The target was a DUF5666 domain-containing protein from Lichenibacterium.

Target sequence: MSDTVTLSGTVADVFAHRFTLKGEGGTVLADLGPKGAERIRLAPGDVVTVTGDAKPSEIKVRTVLRAGETVEVPQGPKPHGKPHGRPGDRSEAA

Starting minibinder sequence: MSEELLEKARRVFRRVQYYYFRKRITRREIEGLAEEMAEYIKAAKEEGDEEAREYAEADLESYVEMIASVAGRREAERFYRLVMRRVAA

The predicted pose of the binder on its target:
Amino acid sequence: MSDTVTLSGTVADVFAHRFTLKGEGGTVLADLGPKGAERIRLAPGDVVTVTGDAKPSEIKVRTVLRAGETVEVPQGPKPHGKPHGRPGDRSEAA
Amino acid sequence: MSEELLEKARRVFRRVQYYYFRKRITRREIEGLAEEMAEYIKAAKEEGDEEAREYAEADLESYVEMIASVAGRREAERFYRLVMRRVAA
Repeated sequence: MSDTVTLSGTVADVFAHRFTLKGEGGTVLADLGPKGAERIRLAPGDVVTVTGDAKPSEIKVRTVLRAGETVEVPQGPKPHGKPHGRPGDRSEAA
Repeated sequence: MSEELLEKARRVFRRVQYYYFRKRITRREIEGLAEEMAEYIKAAKEEGDEEAREYAEADLESYVEMIASVAGRREAERFYRLVMRRVAA
């Protein structure tokens, strides 16, 4: 279970697929992922509402609402600790 | 991506984030960061997962821009060159 957050604010800096969002709670880093950055090109000054998963160092963005349009962002690379399925996957490696 | 690769990715990002909010990064810190970034990229290549490799390469671009915002383009380019040298070695 991840903590889902919704934050509103103004885009301050853009760093390729990451950006900073300045809101009432301060400035946070957010990550669109490379594919997300292709779907929506944020610029400093954009007013947005993001939803996503709060991680220790950043928000992994799921959606961006800008000017009345909501854009869904593809998730980044999946964890690959499960080669085929979670239960019993290690018994098949032998 | 494997848990080992995820940990490498997190460690590099935590250092970049720290330097970005501190608003300062020294040349020695750039060298250490480049070493860790190179290890992350090499691990992503060894994983064989195309998405992991693409994400690591995109992270490099992101971190170059973050370093540029803190230390300027010359130092960001130095970081990039150091990373690529270590990856090729």

All structures and binding outcomes described here are computational predictions, and none was measured.

The first variant combined M1→I and D59→S, and it scored far below the starting sequence. Binder M1 had lain against target P77, with backbone hydrogen bonds to K78 and H80. D59, in binder helix 3, had hydrogen-bonded to target H17 and formed a salt bridge with R18. The variant could not be placed reliably on the target. Serine's lack of charge was a plausible cause, though either swap could have contributed.

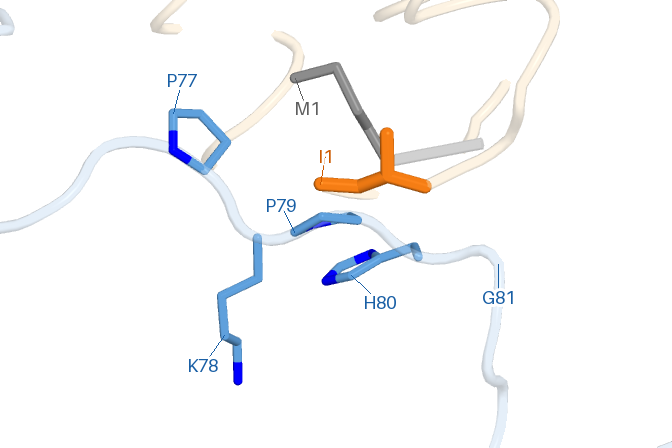
M1→I near target P77, K78 and H80, with the variant laid onto the earlier pose (old side chain gray, new one orange, target residues blue). Throughout, dashed lines are the polar contacts of just the one model drawn; some don't hold up in repeat predictions, and the text doesn't count them.

With Y20→W in binder helix 1, computed binding went down sharply. The tyrosine had rested on target F15 and T20 while hydrogen-bonding to D13. Tryptophan is bulkier and lacks the hydroxyl, which may explain why the model found no convincing arrangement.

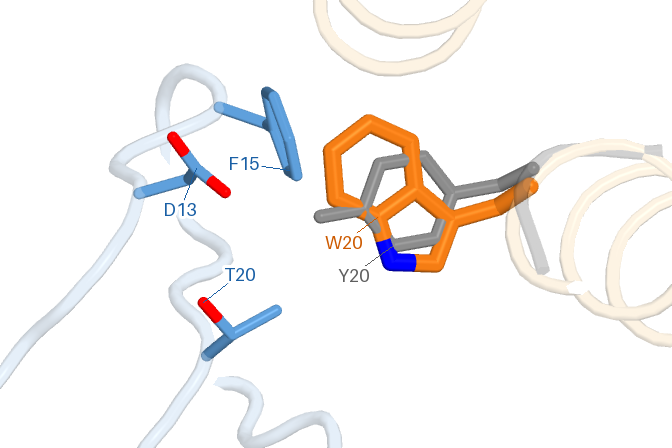
Y20→W beside target D13, F15 and T20, with the variant overlaid on the earlier pose.

E65→N, in binder helix 3, made the design less likely to bind, by the model. The glutamate had leaned on target F15, and with asparagine the binder's position became uncertain. The shorter side chain perhaps could not reach the ring as well.

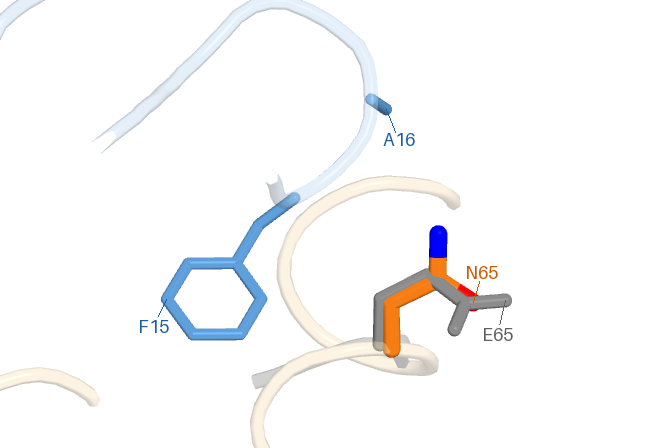
E65→N with target F15 and A16.

Pairing E61→Y with S62→A gave a variant that scored far below the parent sequence. In binder helix 3, E61 had touched target A16, and S62 had hydrogen-bonded to R18 and the backbone of F15. No dependable complex emerged. Alanine cannot make those side-chain bonds, but the added bulk of tyrosine may also have mattered.

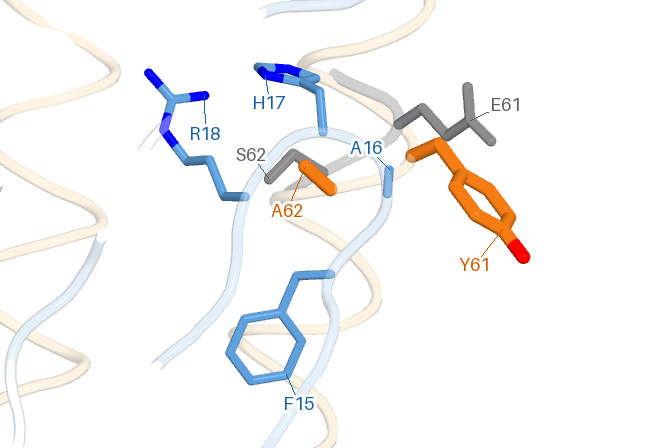
E61→Y and S62→A alongside target F15, A16, H17 and R18.

Computed binding fell steeply with Y20→H and E61→Q, and the binding mode was left unresolved. At binder position 20, histidine kept a ring but probably lacked tyrosine's reach toward target D13. The effect of removing the charge beside target A16 could not be separated from this.

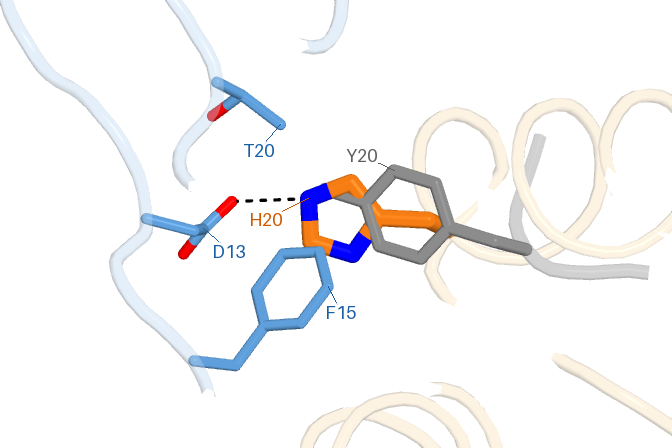
Y20→H next to target D13, F15 and T20.

The swap L6→Y, in binder helix 1, scored far above the parent sequence. Leucine had only grazed target P79, whereas tyrosine settled against it, as aromatic rings often do with proline. Binder R10 also gained a salt bridge to target E58, though it came near the like-charged K60. The fuller contact was a likely source of the gain, and this variant became the parent sequence.

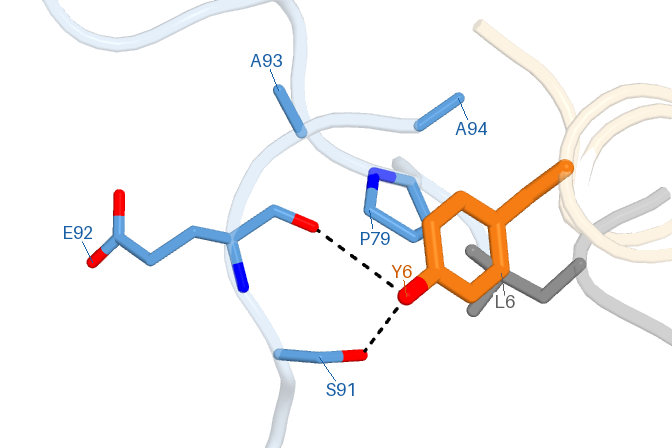
L6→Y with target P79 and residues S91 to A94.

A variant carrying Y20→M and S62→T was much less likely to bind, by the model, which could not settle on a placement. At binder position 20, methionine offered neither a ring for target F15 nor a hydroxyl for D13. Threonine kept the hydroxyl at 62, but its extra methyl may have crowded the approach to target F15 and R18. Either change could have been responsible.

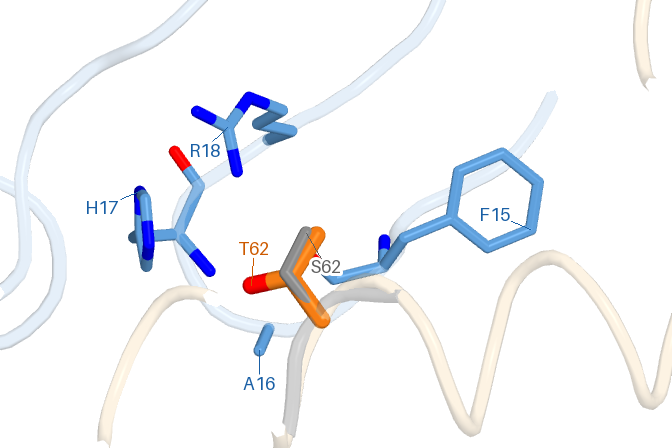
S62→T near target F15 to R18, with the variant superimposed on the earlier pose.

Y6→K together with E61→R sent computed binding far down. Binder K6 still lay on target P79, but R61 made no lasting contact where glutamate had met A16. Binder M1 also lost its hold on target P77, K78 and H80. Both swaps added positive charge, which may have suited this lysine- and arginine-bearing surface poorly.

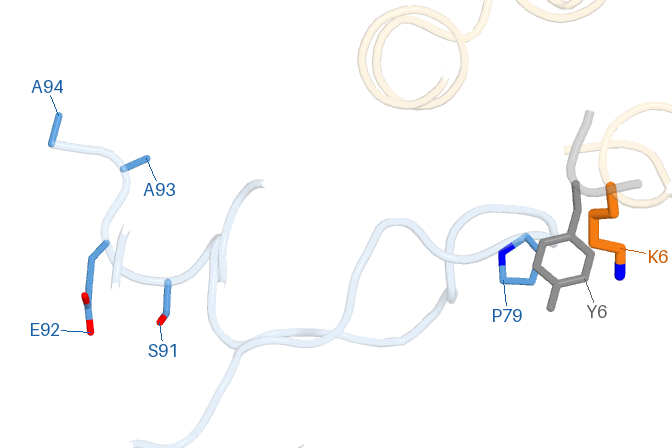
Y6→K with target P79 and the S91 to A94 segment.

The combination of E3→N and A58→V scored far below the parent sequence. Binder position 3 stayed at the fringe of target P79. In binder helix 3, valine added a contact with target H17 to alanine's contact with P34, but binder Y55 lost H17, Y63 lost a hydrogen bond to target R18, and M1 lost its packing on K78. The branched valine may have displaced its neighbours, although it was not tested alone.

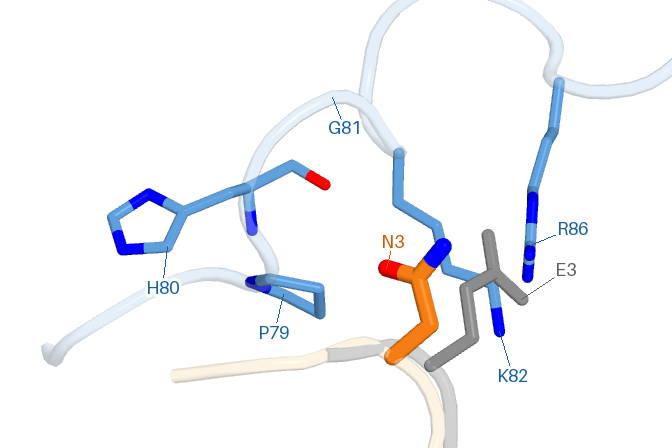
E3→N near target P79, H80 and G81.

Computed binding went up with R14→D and E51→D. Binder position 14, in helix 1, only skimmed target S57 before and after. In helix 3, D51 kept glutamate's contact with target P77 and added a salt bridge to K35. Binder R10 moved away from both target E58 and K60, and binder Q17 lost its hydrogen bond to the S57 backbone. The new salt bridge or the more negative overall charge may have helped, and both swaps passed into the parent sequence.

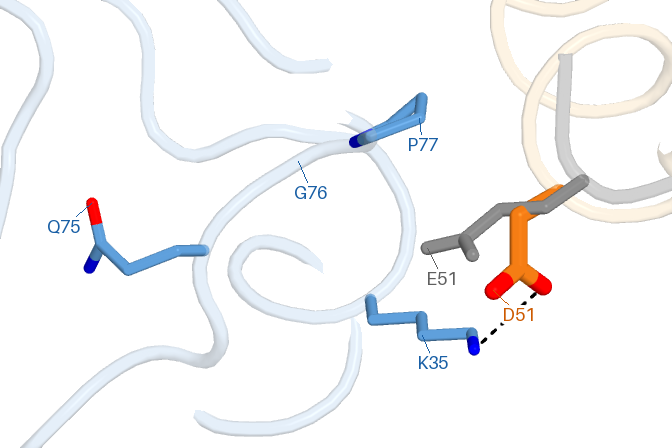
E51→D with target K35, G76 and P77.

S2→D with Y55→F left the design far less likely to bind, by the model. Y55, in binder helix 3, had nestled among target H17, G33, P34, G76 and P77 while hydrogen-bonding to D31. Phenylalanine retained only P34. Binder position 2 lost its faint contact with target P79, and M1 came away from P77 and K78. The missing hydroxyl may have anchored the ring, but the aspartate could also have unsettled the binder's N-terminus.

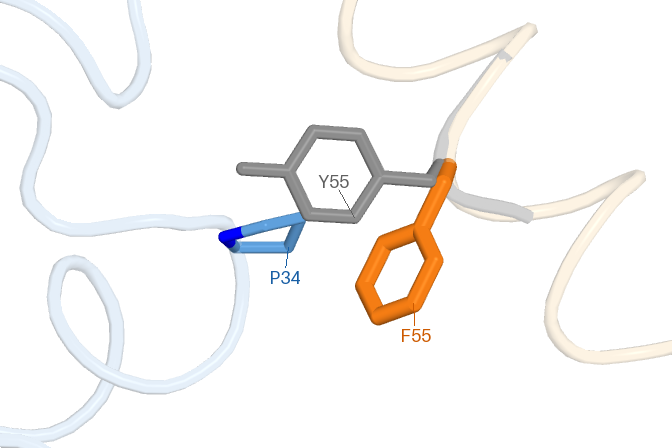
Y55→F beside target P34, with the old binder laid onto the new pose.

When Y55→F was paired with E3→L, the variant scored below the parent sequence. Binder position 3 remained peripheral. F55 kept target P34, G76 and P77 but lost H17, G33 and the bond to D31. Binder S62 picked up target H17, while the D51 salt bridge and M1's packing on target K78 disappeared. Two losses sharing Y55→F suggested that the hydroxyl mattered, without isolating it.

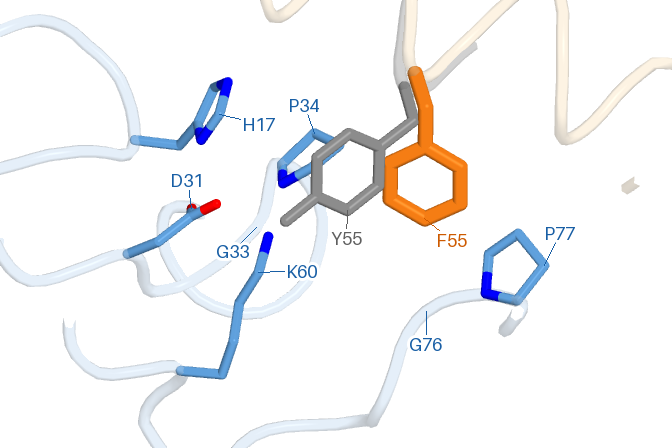
Y55→F among target H17, D31, P34, G76 and P77.

Q17→L, in binder helix 1, brought computed binding down. Leucine touched target S57 as glutamine had, but other contacts slipped: binder Y20 with target T20, binder M66 with target L29, and the hydrogen bond from binder Y63 to target R18. Its branched, nonpolar shape may have shifted how the helices sat.

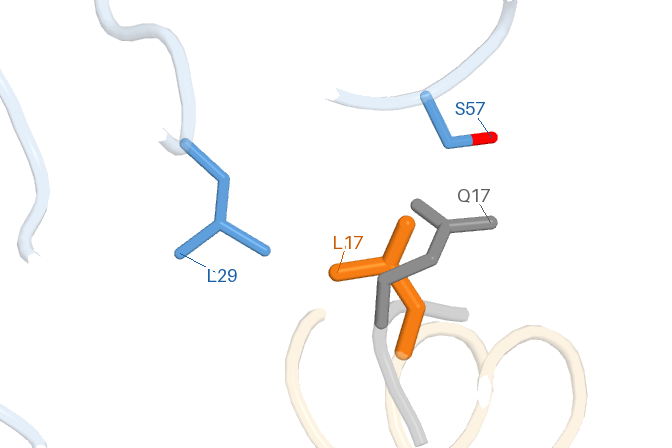
Q17→L with target L29 and S57.

With F13→I and E65→Q, the design was more likely to bind, by the model. In binder helix 1, I13 kept target R18 and E58 but gave up L29 and S57. Binder Q17 now reached target L29, F21 reached T27, and Y6 reached A94. Q65 stayed on target F15 and added packing and a backbone hydrogen bond at A16. Unlike asparagine, glutamine supplied an amide at glutamate's full length, a plausible advantage. The credit could not be divided, and both swaps entered the parent sequence.

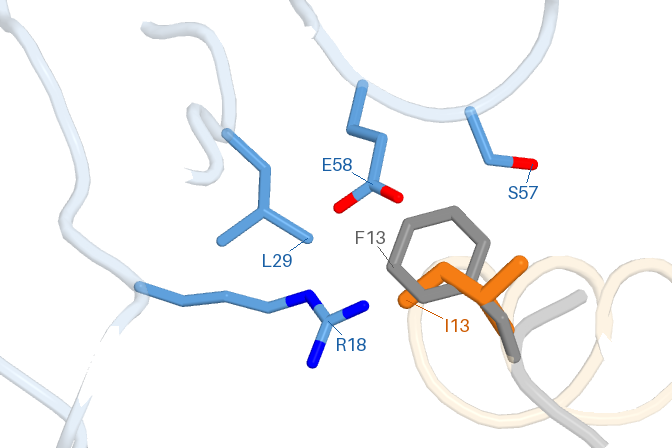
F13→I with target R18, L29, S57 and E58.

E3→F with Q17→S scored about level with the parent sequence, which was retained. Binder F3 lay against target P79 and P83, and S17 traded packing on target L29 and S57 for a hydrogen bond to the S57 backbone. Binder R10 returned to target E58 and K60 and touched K55, while M1 lost packing on target K78. Gains and losses may have cancelled.

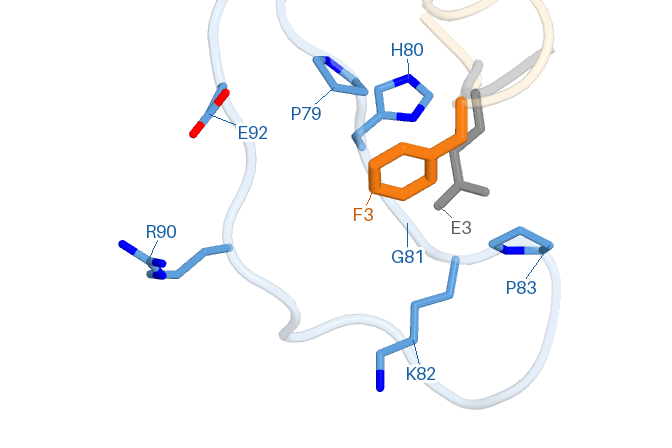
E3→F near target P79, H80 and P83.

Computed binding was essentially unchanged by Y6→L and Q17→A, so the parent sequence stayed. Binder L6 packed on target P79 but missed A94, and A17 only brushed target L29 and S57. Binder M1 and Y55 lost packing on target K78 and H17, respectively. These contacts did not explain why undoing the earlier gain at position 6 cost so little. Tyrosine's advantage may have depended on the surrounding sequence.

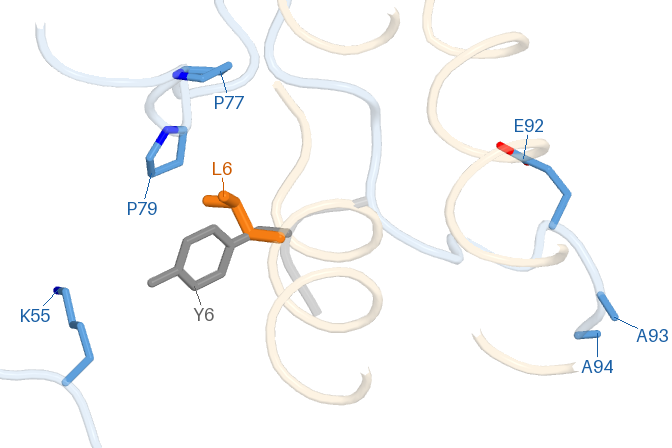
Y6→L with target P77, P79 and A94.

The best design carried L6→Y, F13→I, R14→D, E51→D and E65→Q. It scored far above the starting sequence, with a confidently predicted interface.

Final minibinder sequence: MSEELYEKARRVIDRVQYYYFRKRITRREIEGLAEEMAEYIKAAKEEGDEDAREYAEADLESYVQMIASVAGRREAERFYRLVMRRVAA

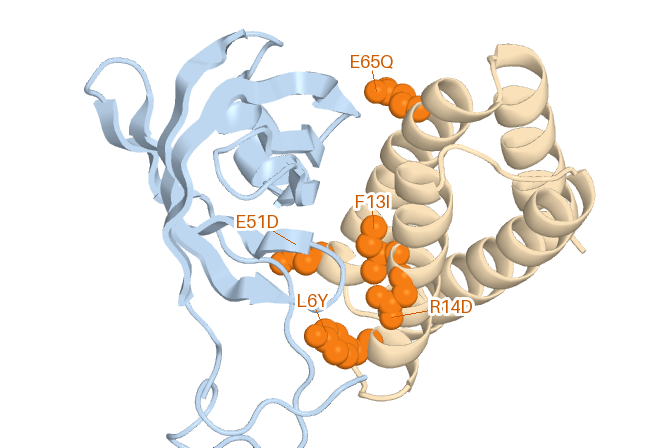
The whole final complex, with the target pale blue, the binder pale orange and the side chains changed from the start as orange spheres.

The predictions favored a binder that covered target F15 and L29 with nonpolar surface, supplied by Y20, F21, M66 and S69 and the stem of Q65, and surrounded it with precisely placed polar groups. These included tyrosine hydroxyls at binder 20 and 55 for target D13 and D31, an acid at 59 for target H17 and R18, a serine at 62 for the target F15 backbone and R18, and a glutamine at 65 for the target A16 backbone. Binder M1 and Y6 held the target's proline-rich loop around P79, and I13 met target R18 and E58. The aspartates at binder 14 and 51 were favored as a pair, although the final model showed D14 hydrogen-bonding to target S57 and no longer showed the D51 salt bridge.

The predictions argued against replacing binder Y20, shortening position 65 or putting leucine at 17, where small residues were tolerated in paired swaps. Less certainly, because the evidence came only from combined swaps, they favored keeping binder M1, Y55, D59, E61 and S62, leaving position 58 small and avoiding added positive charge.